Nanobody substitutions against the phosphocarrier protein HPr

The surface that this nanobody covers on the phosphocarrier protein HPr has two main parts: a short helix rich in leucine and isoleucine, and a neighboring strand with charged residues close by. Everything said here about binding, whether structure or outcome, comes from computational prediction and has not been measured.

The target sequence is: MKIRLNDSTDATEIVSIANRFKNCDIDAQFGRYVIDLKSILGVLSFGLPKDIDINIMGPEIDIEIFNKAIKKWRV

The starting nanobody is: EVQLVESGGGLVQPGGSLRLSCAASGFTSDIKVYGWFRQAPGQEREFVALIQVDEGKTDYSDSAKGRFTISRDNAKNTVYLQMNSLKPEDTGVYFCAAINTKKKGGPFRLGEYWGQGTQVTVSS

The two are predicted to dock like this:
Amino acid sequence: MKIRLNDSTDATEIVSIANRFKNCDIDAQFGRYVIDLKSILGVLSFGLPKDIDINIMGPEIDIEIFNKAIKKWRV
Amino acid sequence: EVQLVESGGGLVQPGGSLRLSCAASGFTSDIKVYGWFRQAPGQEREFVALIQVDEGKTDYSDSAKGRFTISRDNAKNTVYLQMNSLKPEDTGVYFCAAINTKKKGGPFRLGEYWGQGTQVTVSS
């Protein structure tokens, strides 16, 4: 899923959401670089605003809930 | 490998000031971002401030804006957090963090490094 984060407020919110999913591995990728979406400093290191690719691995129900929760940033 | 060592914590009265330091050593040339975080007893670690190395761009949490200033001394590989107008709710352990690139085969994973923390206590 591709999303757009505009500022540190967006980054803080999405990182908080990601940290609710204890049983999921959630990657954020820009170009050749990958970070853990649960890391606020990692997300901010991309230099916002930025379009980033999100990949979540885990239980199917958690993936569905997570993708719904971040839909507002979808591009 | 990067090592981060915080210093400058202590006990201060409400309204007082402290300056925290974070000395970075090791492979620091590839660091992209430094940050300060804090953790109060019984709470999750929270973002305070960051500085991007390339352009010096800063960002702050709402609780830090107007009271705290992050800065960096490039010559000393040291990042500072100037904390003014301190309040009891600023009490906690303050951690320095850094992000750098690691170049290996496949996608480049950004490496994240943390210091051990320094205690700040704001109490009368």
């Amino acid at each position: 899923m591709k999303i757009r984060l505009n500022d540190s407020t967006d980054a803080t919110e999405i990182v908080s959401i990601a940290n609710r999913f204890k049983n999921c591995d959630i990657d954020a990728q820009f170009g050749r670089y990958v970070i853990d979406l649960k890391s606020i400093l990692g997300v901010l290191s991309f230099g916002l605003p930025k379009d980033i690719d999100i990949n979540i691995m885990g239980p199917e129900i958690d993936i569905e809930i997570f993708n719904k929760a971040i839909k507002k940033w979808r591009v | 490998e990067v090592q981060l060592v915080e210093s400058g914590g202590g006990l201060v009265q409400p309204g007082g000031s402290l300056r925290l330091s974070c000395a970075a050593s090791g492979f620091t040339s590839d660091i992209k971002v430094y940050g300060w975080f804090r953790q109060a007893p019984g709470q999750e670690r929270e973002f305070v401030a960051l500085i991007q190395v390339d352009e010096g761009k800063t960002d702050y949490s709402d609780s830090a804006k107007g009271r705290f200033t992050i800065s960096r001394d490039n010559a000393k590989n040291t990042v500072y957090l100037q904390m003014n107008s301190l309040k009891p709710e600023d009490t906690g352990v303050y951690f320095c963090a850094a992000i750098n690139t690691k170049k290996k085969g496949g996608p480049f994973r950004l490496g994240e490094y943390w210091g051990q923390g320094t205690q700040v206590t704001v109490s009368s």

Residues are numbered sequentially along each chain, without an antibody numbering scheme. Each candidate is made from the best design so far, the incumbent, and compared with it. All substitutions are in the binder, whose recognition loops are CDR1, CDR2 and CDR3.

What happens when Lys57Arg exchanges one positive side chain for another in CDR2? The candidate scores above the starting design and becomes the incumbent. Lysine grazes target Leu48, whereas arginine grazes target Ser45 and Phe46, and binder Leu110 loses a backbone hydrogen bond to target Val34. These contacts do not explain the gain.

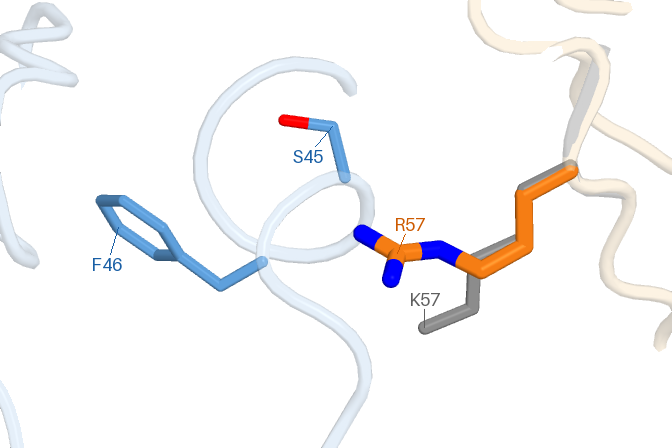
Lys57Arg near target Ser45 and Phe46, with the old binder laid onto the new pose; close-ups show old side chains in gray, new ones in orange and target residues in blue. Here and below, any dashes link polar atoms that lie close in one sampled model; some don't hold up in repeat predictions, and the text doesn't count them.

How does Gln52Phe+Phe108Ile, spanning CDR2 and CDR3, fare? The calculation favors it, and both substitutions are carried forward. Gln52 hydrogen-bonds to the backbone of target Ser45, while Phe52 lies against Ser45 and Gly47, small residues that can accommodate a ring. Phe108 has no stable contact in the incumbent, but Ile108 rests on target Arg32 and Tyr33 and makes backbone hydrogen bonds with Arg32 and Val34. Binder Leu110 regains its backbone bond, and binder Arg57 reaches target Gly47. Either substitution, or both, could be responsible.

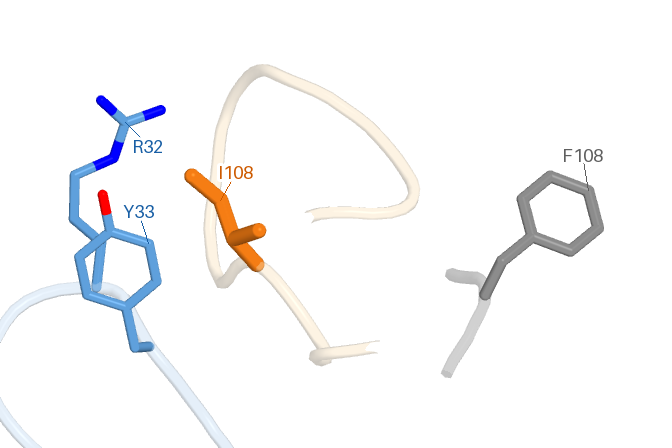
Phe108Ile beside target Arg32 and Tyr33, with the old binder laid onto the new pose.

What of Thr101Val+Leu110Phe, both in CDR3? This pair scores below the incumbent. Thr101 only brushes target Tyr33, while valine packs against Tyr33 and Ile35. Phe110 keeps leucine's contact with target Ile35 and adds Asp36 and Ser39, but gives up Tyr33 and the backbone bond to Val34. The pose shifts and CDR2 leaves target Gly47, suggesting that the new packing comes at the expense of the existing fit.

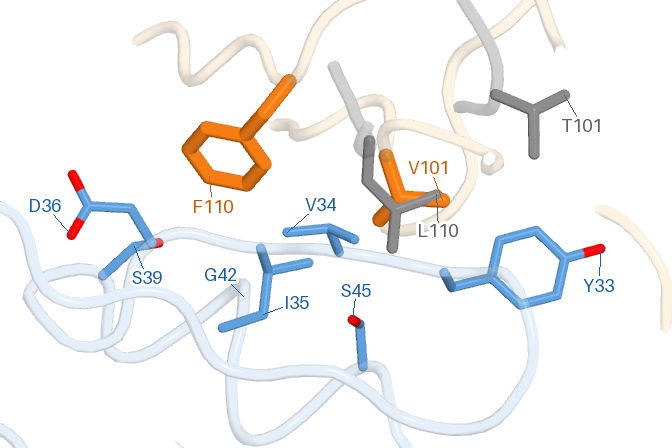
Thr101Val+Leu110Phe with target Tyr33, Val34, Ile35, Asp36 and Ser39.

Suppose Glu112Asn removes a charge from CDR3: what follows? It is computed to be strongly unfavorable. Both side chains hydrogen-bond to target Ser39 and touch Leu41, although binder Trp114 loses its own contact with that leucine. Glutamate's reach or charge may make it the better partner for the serine hydroxyl, but the contacts hardly account for so large a drop.

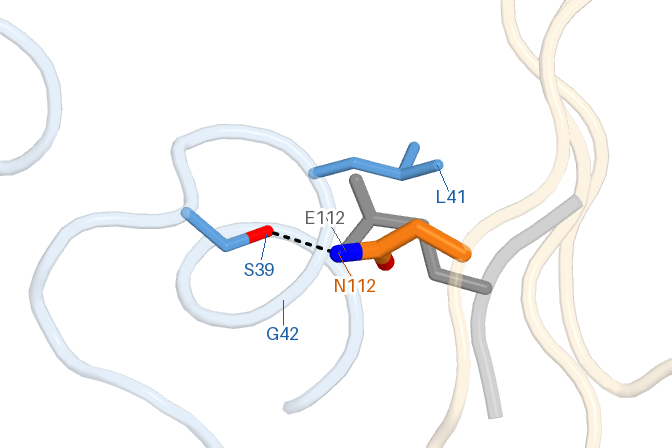
Glu112Asn with target Ser39, Leu41 and Gly42.

Where does Val33Gly+Leu110Val, which shortens side chains in CDR1 and CDR3, leave the design? It is disfavored by the calculation. Val33 rests against target Ser45, and glycine has no side chain to replace that contact. Val110 still meets target Ile35 but loses Tyr33 and the backbone bond to Val34. Both changes reduce packing, so either may contribute.

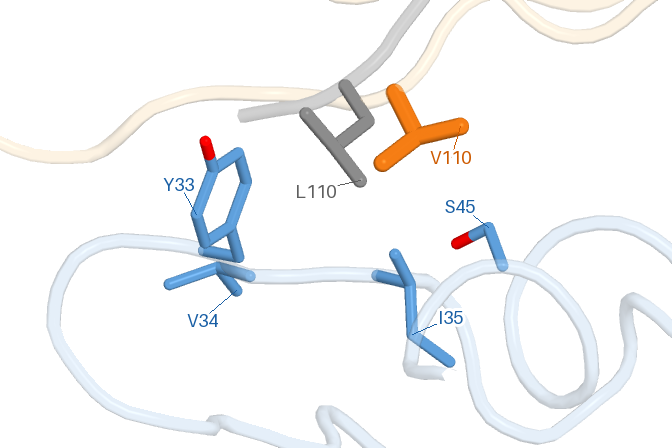
Leu110Val with target Tyr33, Val34, Ile35 and Ser45.

What does Gly105Glu do in CDR3? It scores level with the incumbent and is not kept. Glycine only skims target Arg32, and glutamate finds no lasting partner. An acid placed near an arginine does not necessarily form a salt bridge.

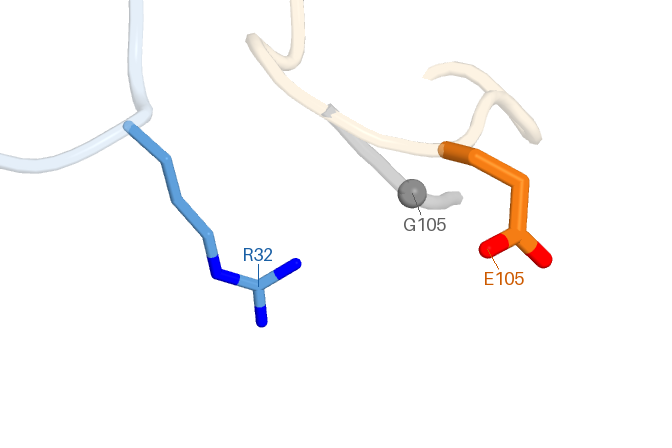
Gly105Glu near target Arg32.

And Ile99Arg+Gly106Ser, in the same loop? The candidate scores far below the incumbent, and no reliable pose emerges. In the incumbent, Ile99 covers target Leu41 and Ser45, while the backbone of Gly106 hydrogen-bonds to target Arg32. Forcing a charge against the nonpolar leucine is a plausible cause, though the serine's share cannot be separated out.

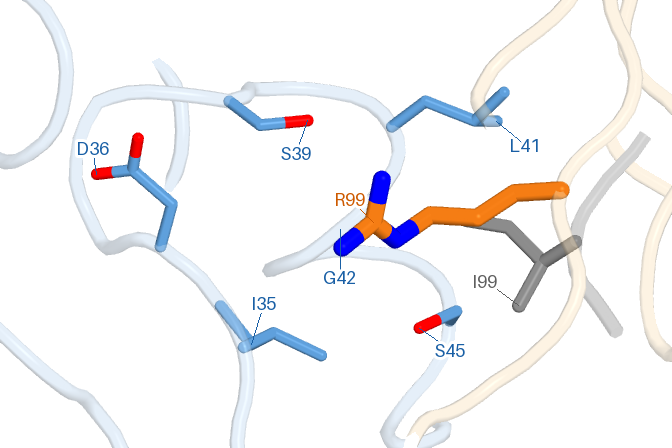
Ile99Arg with target Ile35, Asp36, Ser39, Leu41, Gly42 and Ser45.

How does CDR3 respond to Pro107Leu? The calculation is essentially indifferent, and proline stays. Leucine turns a glancing approach to target Arg32 and Val34 into real packing. Perhaps that gain is offset by the loss of proline's restraint on the loop.

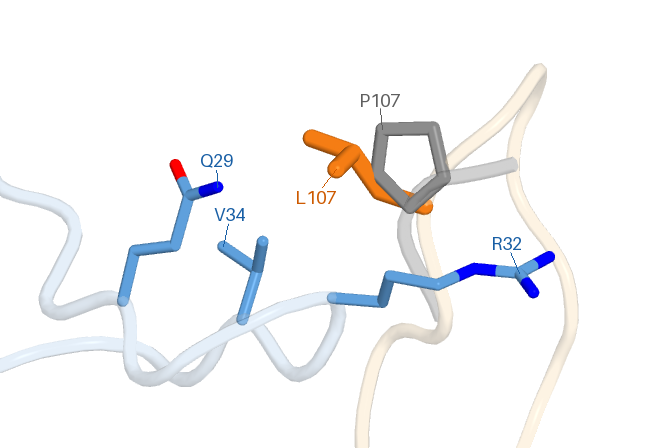
Pro107Leu with target Gln29, Arg32 and Val34.

What comes of placing a large aromatic side chain in CDR3 with Ile108Trp? It is computed to be unfavorable. Tryptophan keeps neither isoleucine's backbone bonds to target Arg32 and Val34 nor its packing against Arg32 and Tyr33. The pose moves, separating binder Leu110 from target Tyr33 and binder Glu112 from target Leu41. The indole is probably too bulky to let the backbones pair.

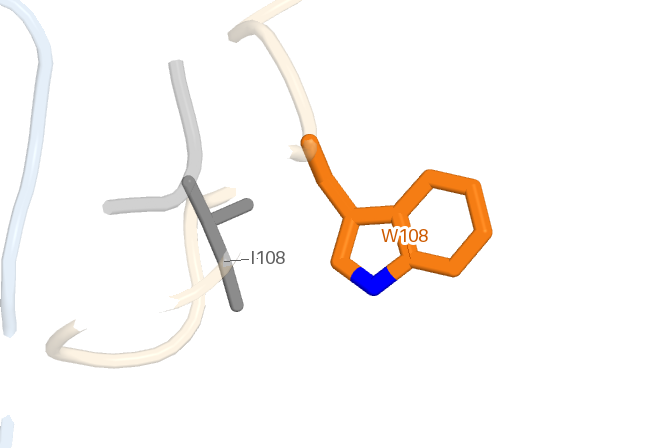
Ile108Trp, with the old binder laid onto the new pose and no target residue close enough to draw.

How about a tyrosine in each of CDR2 and CDR3, Arg57Tyr+Ile108Tyr? Together they score below the incumbent. Tyr108 preserves isoleucine's backbone bonds and packing, so a ring can fit here. Tyr57, however, loses arginine's contact with target Gly47 and its hydrogen bond to the backbone of Leu48, while binder Ala97 and Trp114 leave target Leu41. Position 57 is the likelier cause, although the pair does not prove it.

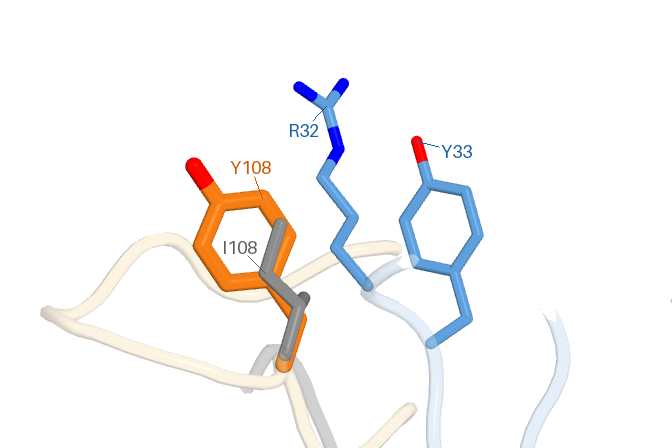
Ile108Tyr beside target Arg32 and Tyr33.

Which way does Val33Ser+Gly105Val, in CDR1 and CDR3, move the design? The calculation disfavors it. Ser33 replaces valine's packing against target Ser45 with a hydrogen bond, and Val105, like glycine, stays at the fringe of target Arg32. A new hydrogen bond must compete with water, so it may not repay the lost nonpolar contact. Valine could also restrict the loop at 105.

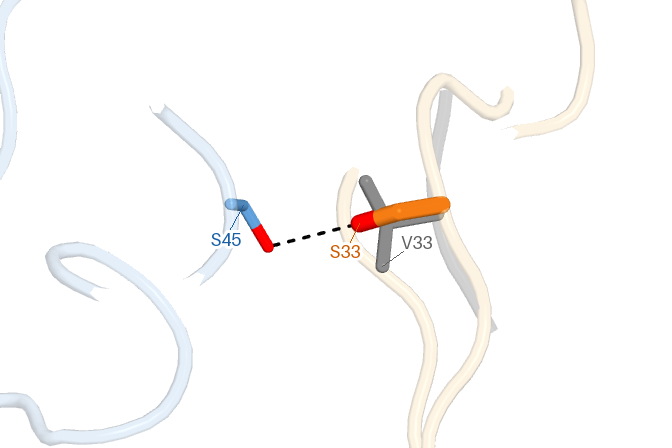
Val33Ser beside target Ser45.

What if Ala97Met lengthens a side chain at the base of CDR3? This is computed to be highly unfavorable. Alanine sits against target Leu41, and with methionine the binder cannot be placed with confidence. The likely reading is that this site has little spare room, even for a hydrophobic group.

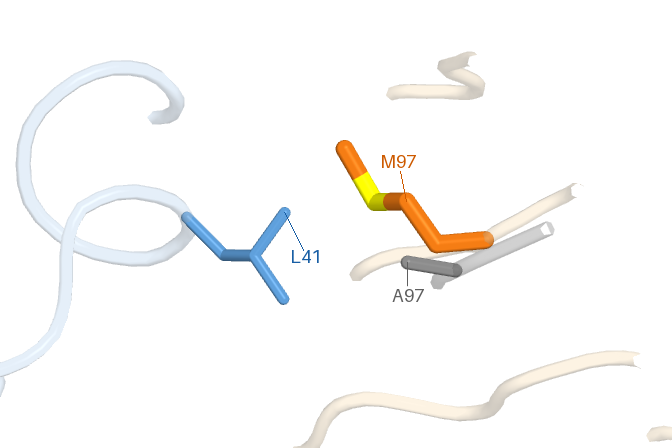
Ala97Met with target Leu41.

What does Arg57Ala do in CDR2? It scores far below the incumbent. Alanine reaches neither target Gly47 nor the backbone of Leu48, and binder Ala97, Glu112 and Trp114 all lose contact with target Leu41. As a single change, it suggests that arginine's long, hydrogen-bonding side chain helps seat the whole binder on the helix.

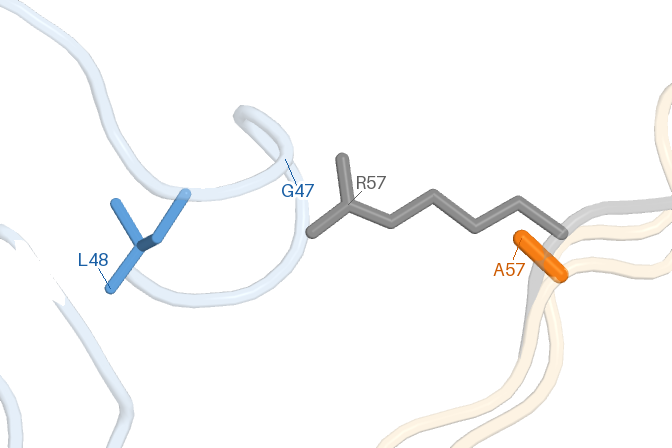
Arg57Ala with target Gly47 and Leu48.

And nearby in CDR2, what of Asp54Ser? It is computed to be roughly neutral, and the incumbent stands. Neither aspartate nor serine holds a contact with the target, which fits a position outside the interface.

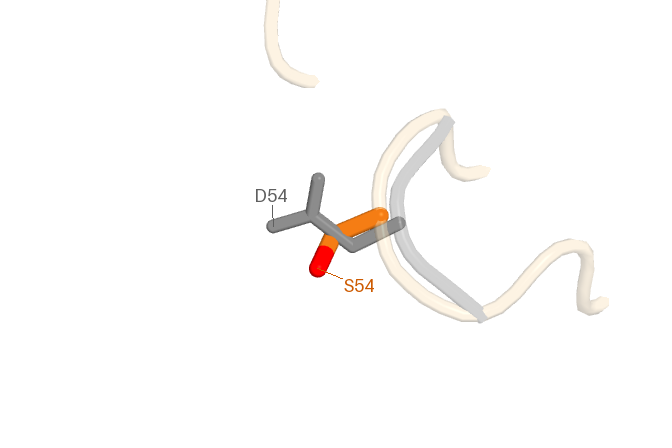
Asp54Ser, with no target residue near enough to draw.

What is the effect of Gly106Glu in CDR3? The calculation strongly favors it, and it becomes the incumbent. Glycine's backbone hydrogen bond to target Arg32 disappears, and glutamate makes no persistent contact. Elsewhere, binder Val33 and Leu50 gain target Leu41, and binder Ile99 gains target Gly42, while binder Phe47, Arg57 and Ala97 lose target Ser8, Gly47 and Leu41, respectively. The benefit seems indirect: replacing a flexible glycine may bias the loop toward a better fit on the helix.

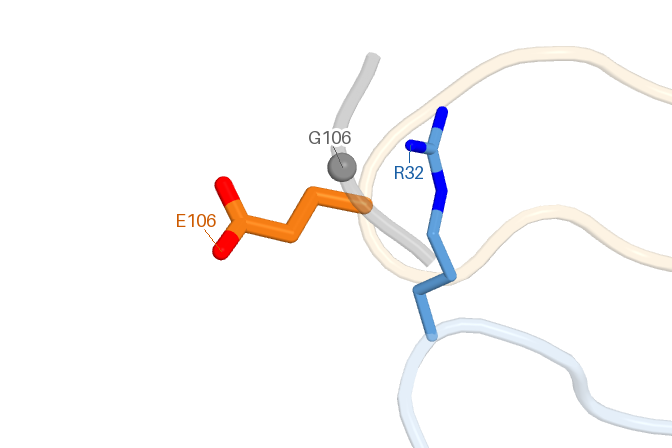
Gly106Glu near target Arg32.

With Glu106 in place, how does the CDR3 pair Lys102Arg+Pro107Leu do? It scores far below the incumbent. Neither residue at 102 engages the target. Pro107 now lies against target Gln29 and Val34, and leucine trades Gln29 for Arg32. The helix contacts just gained by binder Val33, Leu50 and Ile99 vanish. Pro107Leu was neutral earlier, so proline may matter more beside Glu106, though Lys102Arg could also be responsible.

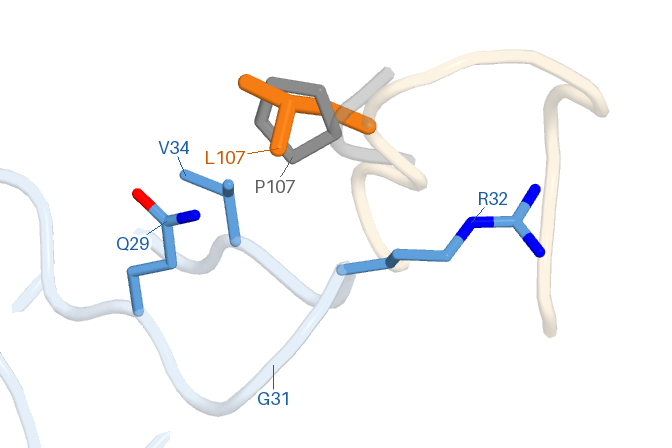
Pro107Leu with target Gln29, Gly31, Arg32 and Val34.

What should we expect from Ala98Phe, near the start of CDR3? It is disfavored by the calculation. Phenylalanine, like alanine, makes only marginal contact with target Leu41, and binder Val33 and Leu50 lose their hold on that residue. The ring apparently disturbs its neighbors without adding useful packing.

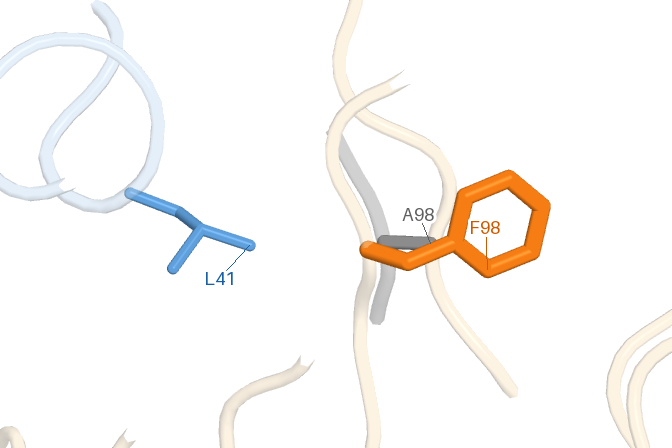
Ala98Phe near target Leu41.

Where does Arg57Pro+Pro107Glu, in CDR2 and CDR3, land? It is computed to be strongly unfavorable. Pro57 cannot supply arginine's hydrogen bond to target Leu48, and Glu107 keeps target Val34 but loses Gln29. Binder Val33, Leu50 and Ile99 again shed helix contacts. The result agrees with the other replacements of Arg57, but both substitutions may contribute.

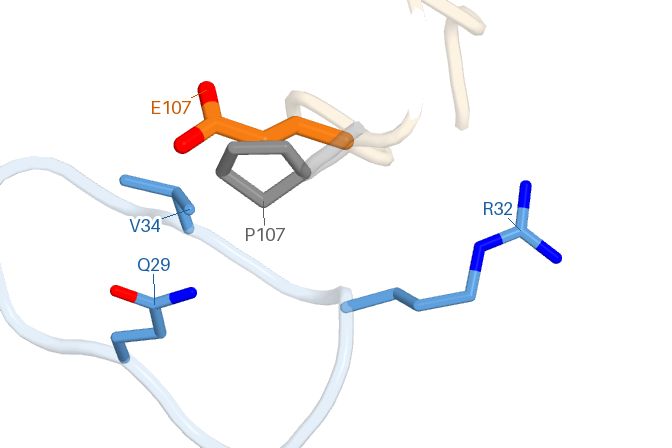
Pro107Glu with target Gln29, Arg32 and Val34.

What happens when Leu110Ile swaps one isomer for another in CDR3? The candidate scores far below the incumbent. Isoleucine retains the packing against target Tyr33 and Ile35 and the backbone bond to Val34. Yet binder Arg57 loses its bond to target Leu48, and binder Arg109 comes away from target Val34. Branching closer to the backbone may alter how the binder sits, although the local contacts do not explain the size of the loss.

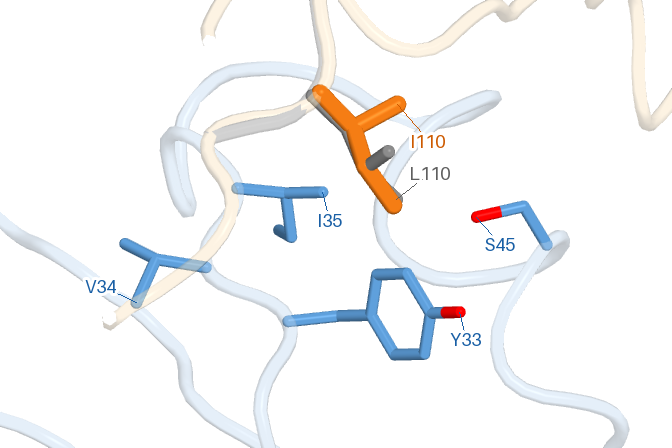
Leu110Ile with target Tyr33, Val34, Ile35 and Ser45.

The best design overall carries Gln52Phe+Lys57Arg+Gly106Glu+Phe108Ile. It scores far above the starting nanobody, and its interface is predicted with confidence.

Its sequence is: EVQLVESGGGLVQPGGSLRLSCAASGFTSDIKVYGWFRQAPGQEREFVALIFVDEGRTDYSDSAKGRFTISRDNAKNTVYLQMNSLKPEDTGVYFCAAINTKKKGEPIRLGEYWGQGTQVTVSS

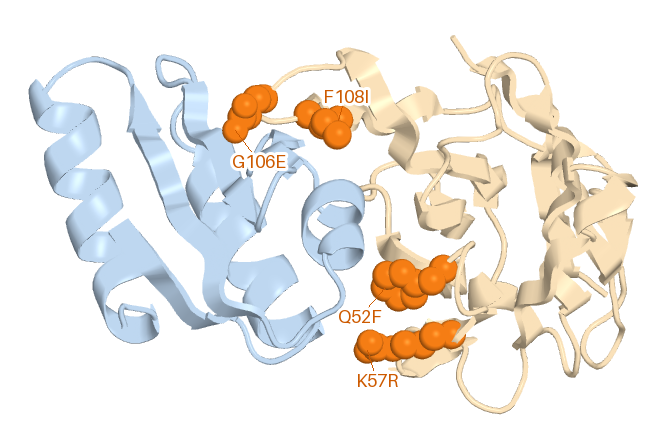
The whole final complex, with the target in pale blue, the binder in pale orange and side chains that differ from the start as orange spheres.

What, then, does HPr want from a binder? Over the target helix at Ile40, Leu41, Leu44 and Ser45, the predictions favor a close nonpolar cover, supplied by binder Val33, Leu50 and Ile99 with framework Phe37 and Phe47. At its edges, they favor a long hydrogen-bond donor, binder Arg57, for the backbone of target Leu48, and an acceptor, binder Glu112, for target Ser39. The ring of binder Phe52, adopted together with Ile108, lies over target Ser45 and Gly47.

Along the strand, the favored design pairs the backbones of binder Ile108 and Leu110 with target Arg32 and Val34, using medium-sized aliphatic side chains, specifically leucine at 110. Binder Arg109 adds a salt bridge to target Asp27, while binder Glu106 and Pro107 probably help shape the loop.

The predictions argue against extra bulk at binder positions 97 and 98, tryptophan at 108, and replacing Arg57, Leu110 or Glu112. Less certainly, since the evidence comes from paired substitutions, they discourage a charge at 99 and a smaller or polar residue at 33. An added contact is worth little in these models unless the helix packing and the backbone pairing survive with it.